# A nanobody against cytochrome b5 domain-containing protein 1

The starting design is a nanobody that lays its three CDR loops and part of its framework against cytochrome b5 domain-containing protein 1, from jawed vertebrates. All structures and binding effects described here are computed, not measured.

Target sequence: MSRSRFFTPSEVSSHNTADDLWVSLLGRVLDLSPLAQRHKGDALLLPLLESAGKDISSWFDPDTKDVRSQKN

Starting design: QVQLVESGGGLVQAGDSLTLSCAASGRTLGIIVVGWFRQHPGKEREFVASIYLPDNIKYYADSVKGRFTISRDDVKNMVYLQMNSLKPEDTAVYYCAALALEEDRDEYYIDVYWGQGTQVTVSS

Predicted complex (target, then binder):
């Protein structure tokens, strides 16, 4: 679930565990803790867990919101 | 929303090969990860393989490594699980799952979506 309150990068980065998992995305902060709890230990979530507390905007095209290919 | 449909299951003999397909429809361009899971009779669902689409990184459960291969066809919006050297222990319902970004009324969500499953039965 995204939040509309402004958060600093330092605030976001402090939420960086599977039990307290935030990411920032295209100007929004998403609290992914409920998702991580529902899928605890699930390899499907590995990219999110590795990105905990970080910005994930580079995964997506900002205009279309399509997932980008990262071949380079 | 993302919708997933598995196909390609069936009855085969030990040693045979089988290819499962996962067809994605709806908001497919937000899919980040696709994975295969399986559920043996009376057991909890277990991870089989996954593919992280942005950089094509693949993961496999130890029990299938070297026998199963996950792959993708972005034109057809398909993900495949090639299963070689099948064993009776591979008998299960196989599920496709996707981790995907959704946008609804200026809010972003990331969630997991599941297919309905396809039965694979390997007789000895």
């Amino acid at each position: 679930m995204s939040r509309s309150r402004f958060f600093t990068p330092s605030e976001v980065s402090s939420h960086n565990t599977a039990d307290d998992l935030w990411v920032s995305l295209l100007g929004r902060v998403l609290d992914l803790s409920p998702l991580a709890q529902r899928h605890k230990g699930d390899a499907l979530l590995l990219p999110l867990l590795e990105s905990a507390g970080k910005d994930i905007s580079s995964w997506f095209d900002p205009d279309t919101k399509d997932v980008r290919s990262q071949k380079n | 929303q993302v919708q997933l449909v598995e196909s390609g299951g069936g009855l085969v003999q030990a040693g045979d090969s089988l290819t499962l397909s996962c067809a994605a429809s709806g908001r497919t361009l937000g899919i980040i990860v696709v994975g295969w899971f399986r559920q043996h009779p009376g057991k909890e669902r277990e991870f089989v393989a996954s593919i992280y689409l942005p950089d094509n990184i693949k993961y496999y459960a130890d029990s299938v490594k070297g026998r199963f291969t996950i792959s993708r066809d972005d034109v057809k919006n398909m993900v495949y699980l090639q299963m070689n050297s099948l064993k009776p222990e591979d008998t299960a319902v196989y599920y496709c799952a996707a981790l995907a970004l959704e946008e609804d009324r200026d809010e972003y969500y990331i969630d997991v979506y599941w297919g309905q499953g396809t039965q694979v039965t390997v007789s000895s």

Numbering is sequential along each chain and follows no antibody scheme. Target residues are always identified as such; all others belong to the binder.

In CDR1, R27 forms a salt bridge with target D66, L29 makes a backbone hydrogen bond with target V67, and I32 rests against target W59 and F60. V33, Y52, L99 and V112, with framework residues F37 and F47, surround the target's helical stretch from A43 to L48. P54 in CDR2 meets target V67 and Q70, while L101, Y108 and I110 in CDR3 cover the region around target L25 and L30. Each new design is made from, and compared with, the best so far, called the incumbent.

## CDR1, CDR2 and the surface around target W59

V33T, V34M and P54F together leave predicted binding about the same. In CDR1, T33 gains a hydrogen bond to the backbone of target L44 but loses target P47, and residue 34 stays marginal. F54 trades target V67 for W59 and R68. Gains and losses may cancel, and the starting design remains the incumbent.

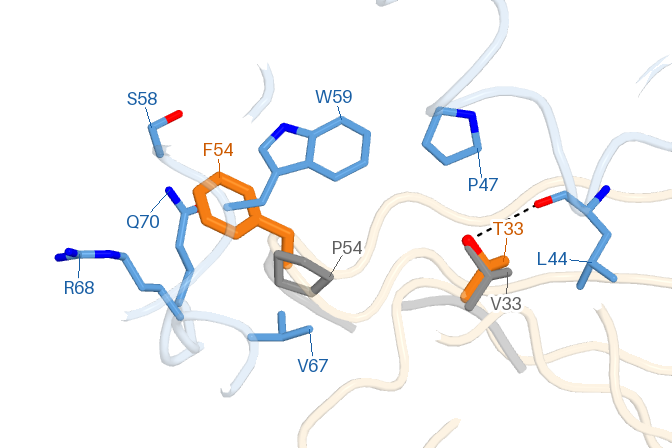
P54F and V33T near target L44, P47, W59 and R68, with old side chains gray, new ones orange and target residues blue. In every panel, a dashed line is a polar contact in that particular model; the text goes by what most predictions agree on, which may be fewer bonds.

I32T with E103K is predicted to weaken binding greatly. The smaller, more polar T32 keeps target W59 but loses F60, and R27 and L29 let go of target D66. Residue 103 in CDR3 only grazes target K65 in either form, so the loss of nonpolar contact in CDR1 is the likelier cause.

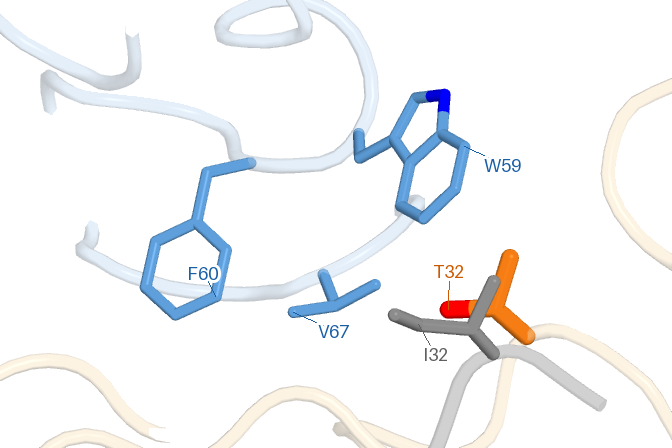
I32T beside target W59, F60 and V67.

Pairing P54T with L99A also brings a large predicted weakening. The design has no reliable modelled placement, so its contacts cannot be read. Alanine would probably fall short of target L48, which L99 touches, but the effects of the two changes cannot be separated.

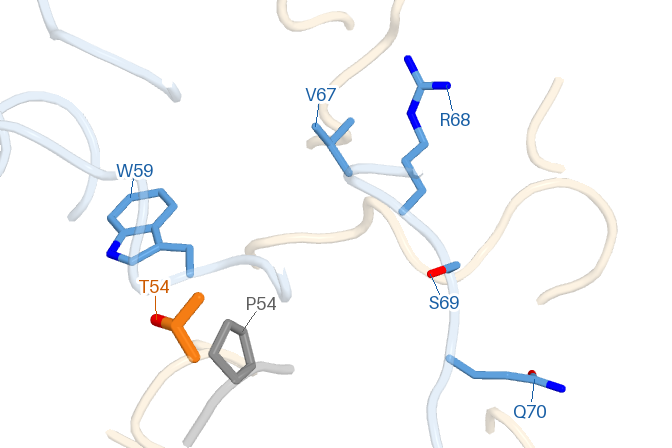
P54T with target W59, V67 and Q70.

G30E, P54S and E107T are predicted to weaken binding sharply. E30 in CDR1 reaches target F60, but S54 gives up proline's contacts with target V67 and Q70, and T107 in CDR3 merely brushes target R28. The nanobody shifts, and R27 loses its bonds to target K65 and D66. The new contact appears to be poor compensation.

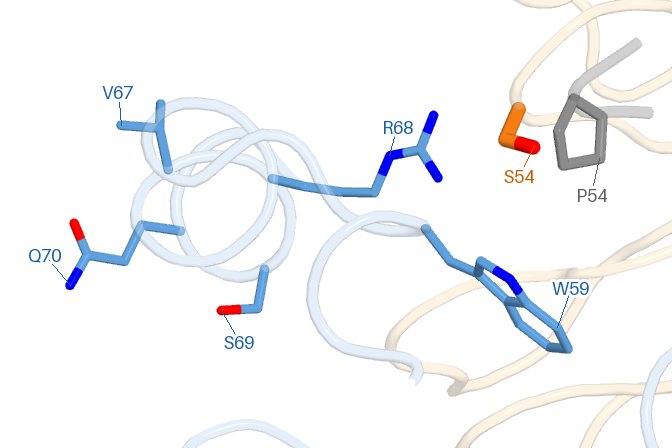
P54S near target W59, V67 and Q70.

## The target's leucine-rich face and its borders

A design carrying I31L, I32M and Y108Q is predicted to bind far more weakly. Residue 31 is peripheral, and M32 retains target W59 and F60. Where Y108 spreads over target L25, L26, R28, L30 and K65, polar glutamine makes only glancing contact. Uncovering this patch may explain the result, although the pose also shifts and CDR1 loses target D66.

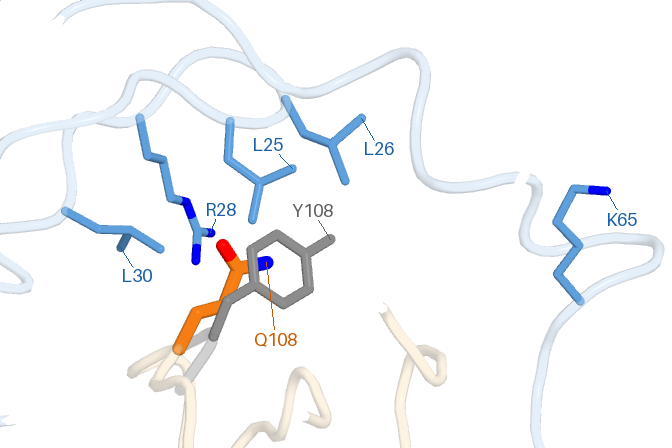
Y108Q against target L25, L26, R28, L30 and K65.

Together, I31H, I110L and D111R are predicted to weaken binding. H31 remains at the margin, while L110 keeps target L32 and L48 but loses L30. Reversing the charge at 111 removes a salt bridge to target R38, and R27 again loses its bonds. Any of these losses could contribute.

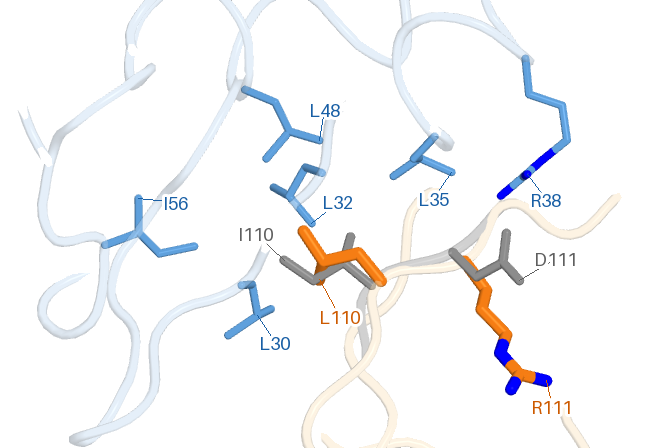
I110L and D111R with target L30, L32, R38 and L48.

Predicted binding falls steeply with Y52I, L99Y and Y109F. In the incumbent, Y52 leans on target P47 and L99 on target L48, while Y109 has no lasting partner. No dependable pose emerges for the new design, so disruption along the target helix is only a plausible guess.

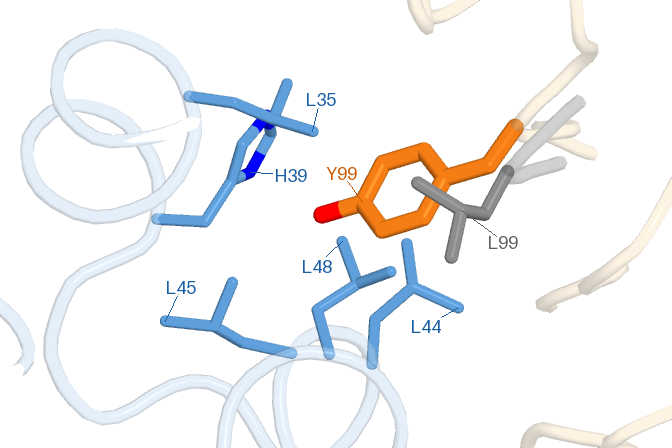
L99Y among target L35, H39, L44, L45 and L48.

P54Y alone is predicted to strengthen binding, and this design becomes the incumbent. Tyrosine gives up proline's contact with target V67 and its backbone hydrogen bond with target Q70, lying instead against target P47 and W59. Aromatic rings stack well on proline and tryptophan, which probably outweighs both these losses and the separation of binder Y59 from target L46.

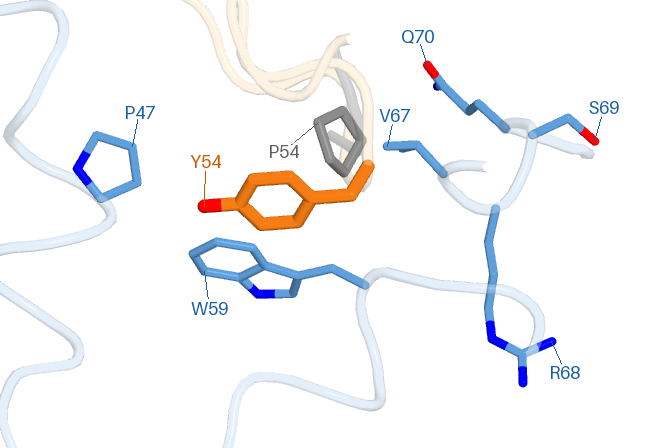
P54Y with target P47, W59, V67 and Q70.

Introducing I32L, Y54E and Y108S is predicted to weaken binding severely. The complex cannot be modelled with confidence. Glutamate would put a charge where a ring covers target P47 and W59, and serine is probably too short to cover target L25 and L30, but no single change can be blamed.

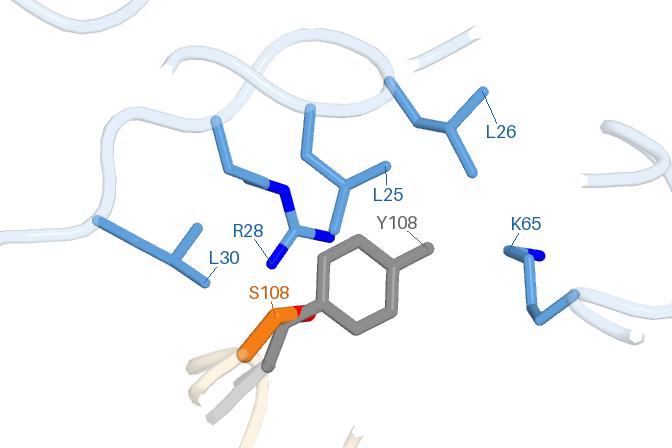
Y108S, laid onto the earlier design's pose, near target L25, L26, R28, L30 and K65.

## Position 29 and the CDR3 surface

L29G makes no appreciable difference to predicted binding. Glycine loses leucine's contact with target D66 but preserves the backbone hydrogen bond with target V67, which needs no side chain. Elsewhere, Y54 gains target R68 and Y59 regains target L46. The leucine seems dispensable, though the incumbent stands.

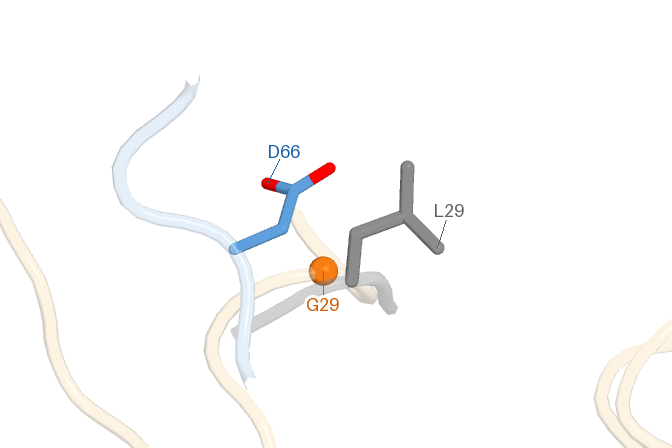
L29G beside target D66.

With Y109R, predicted binding is likewise essentially unchanged. The tyrosine only skims target L30 and the arginine finds no steady partner, suggesting that this CDR3 position contributes little despite its well-engaged neighbours.

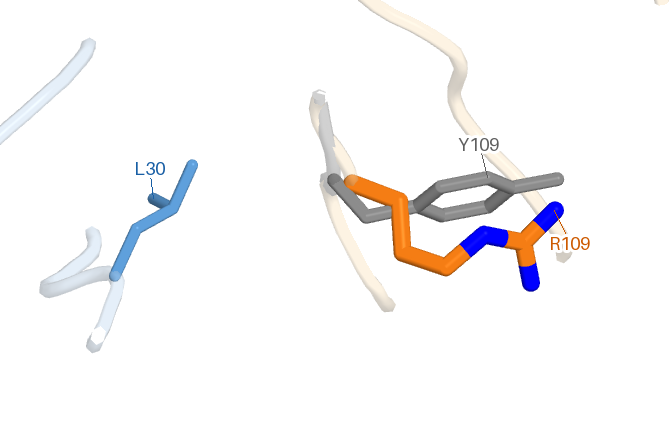
Y109R beside target L30.

The single change L99F is predicted to weaken binding greatly. In the incumbent, leucine touches target L44 and L48; phenylalanine adds target L35, H39 and L45. However, V33 loses target P47, I110 loses target L30 and V112 loses target L44. The larger ring may act as a wedge, gathering contacts for itself while spoiling the surrounding fit.

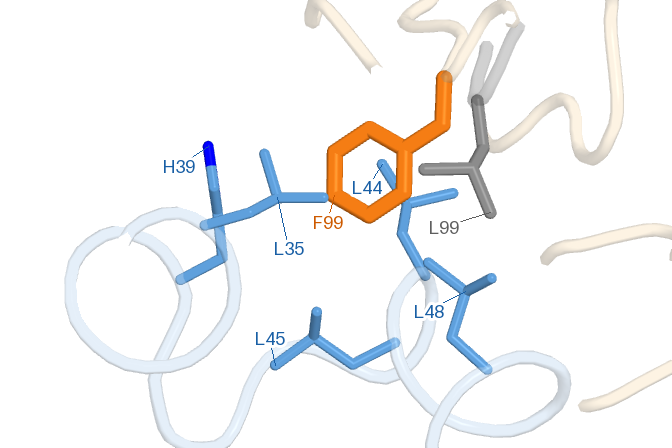
L99F among target L35, H39, L44, L45 and L48.

L29S is predicted to leave binding much as it is. Serine maintains contact with target D66, adds a hydrogen bond to it and keeps the backbone bond with target V67. The new bond may gain little because both partners could otherwise bond to water.

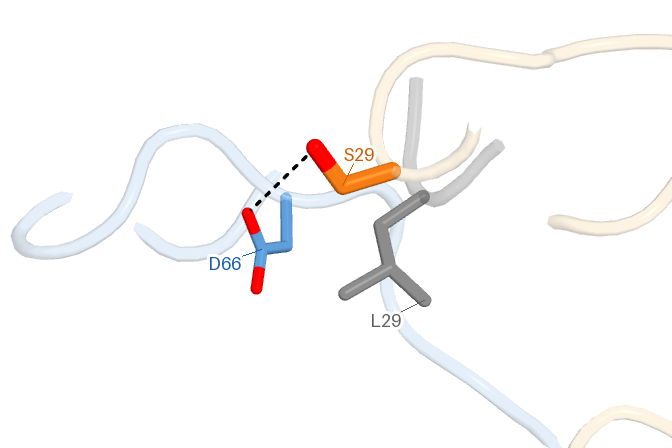
L29S next to target D66.

Combining L29F, A97V and L101F has a roughly neutral predicted effect. F29 reaches target K65 but loses the backbone bond with target V67. In CDR3, V97 settles against target L44, and F101 adds target L26 and K65 to L25 and F60. Meanwhile F37 loses target L44 and Y108 loses target K65, so the added bulk may mostly redistribute contact. None of these changes is kept.

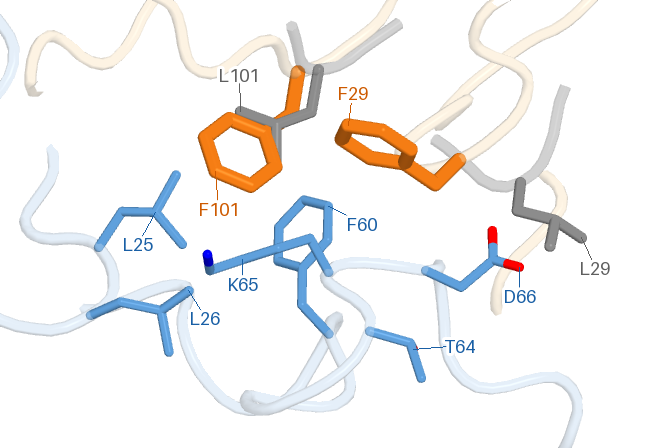
L101F and L29F with target L25, L26, F60, K65 and D66.

## From the target's strands to its H39 loop

A large weakening of binding is predicted for L29H, D106W and I110Y. In the incumbent, D106 forms a salt bridge with target R28, and I110 nestles among target L30, L32, L35 and L48. The new design has no trustworthy pose. Lost charge pairing and crowding among the leucines are both reasonable, unproven explanations.

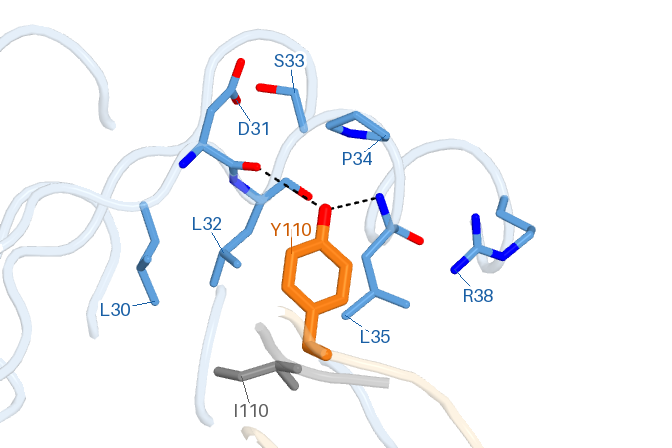
I110Y near target L30, L32, L35 and R38.

Y54F with Y108L is predicted to strengthen binding, and both changes are carried forward. F54 keeps target P47 and W59, suggesting that the hydroxyl is unnecessary. L108 covers less than tyrosine, retaining target R28 and K65, whose long side chains offer nonpolar surface. E103 also gains a salt bridge with target K65. That rearrangement may help, but neither change is tested alone.

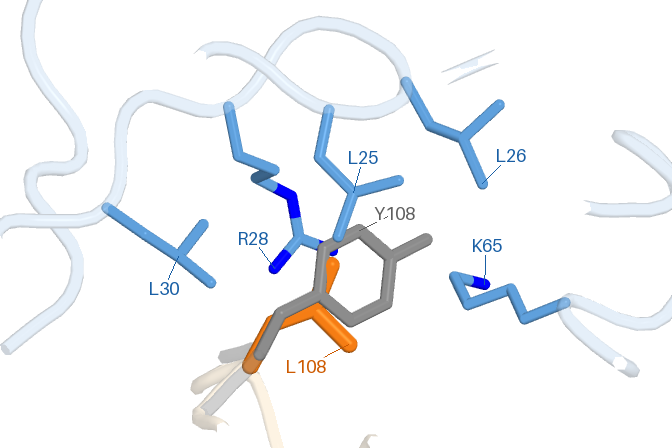
Y108L against target L25, L26, R28, L30 and K65.

L29G, Y52F and V112Y together are predicted to strengthen binding, giving a new incumbent. G29 retains the backbone bond with target V67, and F52 adds target W59 to P47. Y112 keeps valine's contacts with target H39 and L44, extends to target L45 and hydrogen-bonds to target D42, a good match for a ring with a polar tip. F54 leaves target P47 for S58, R68 and a backbone bond with Q70, while L99 loses target L48. Since L29G alone is neutral in an earlier design, the gain probably comes from one or both aromatic changes.

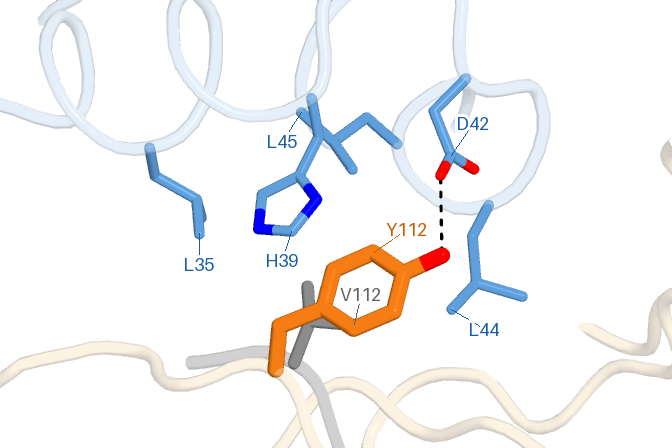
V112Y with target L35, H39, D42, L44 and L45.

## The whole interface

This last design is the best overall and is predicted to bind far more strongly than the start. It carries L29G, Y52F, P54F, Y108L and V112Y.

Final design: QVQLVESGGGLVQAGDSLTLSCAASGRTGGIIVVGWFRQHPGKEREFVASIFLFDNIKYYADSVKGRFTISRDDVKNMVYLQMNSLKPEDTAVYYCAALALEEDRDELYIDYYWGQGTQVTVSS

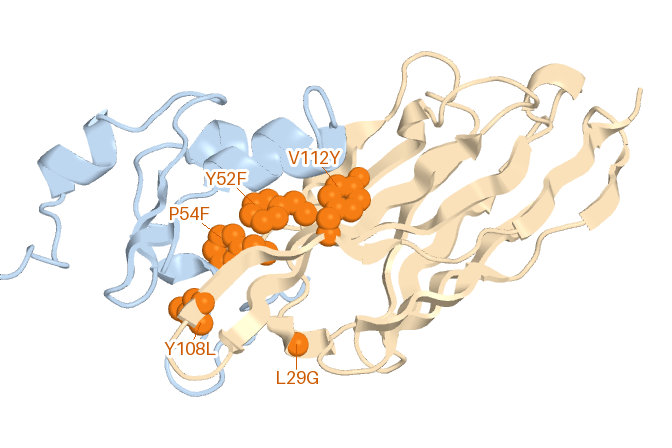
The final complex, with the target pale blue, the binder pale orange and side chains that differ from the start as orange spheres.

The predictions favor a closely fitted nonpolar surface with polar bonds around it. The clearest preference is for an aromatic ring at 54 against target W59, accompanied in the best design by I32 and F52. Along the target's leucine-rich face, they favor leucine at 99, isoleucine at 110, leucine or phenylalanine at 101, and leucine or tyrosine at 108. Tyrosine at 112 appears to suit the mixed surface of target D42, L44 and L45. At the rim, R27 and E103 pair with target D66 and K65. Position 29 accepts several side chains, and 109 tolerates arginine.

The firmest predicted warning is against phenylalanine at 99, despite its extra contacts. Designs with threonine at 32, small polar or acidic residues at 54, glutamine or serine at 108, or tyrosine at 110 also fare poorly. These always appear alongside other changes, so the case for avoiding each is less certain.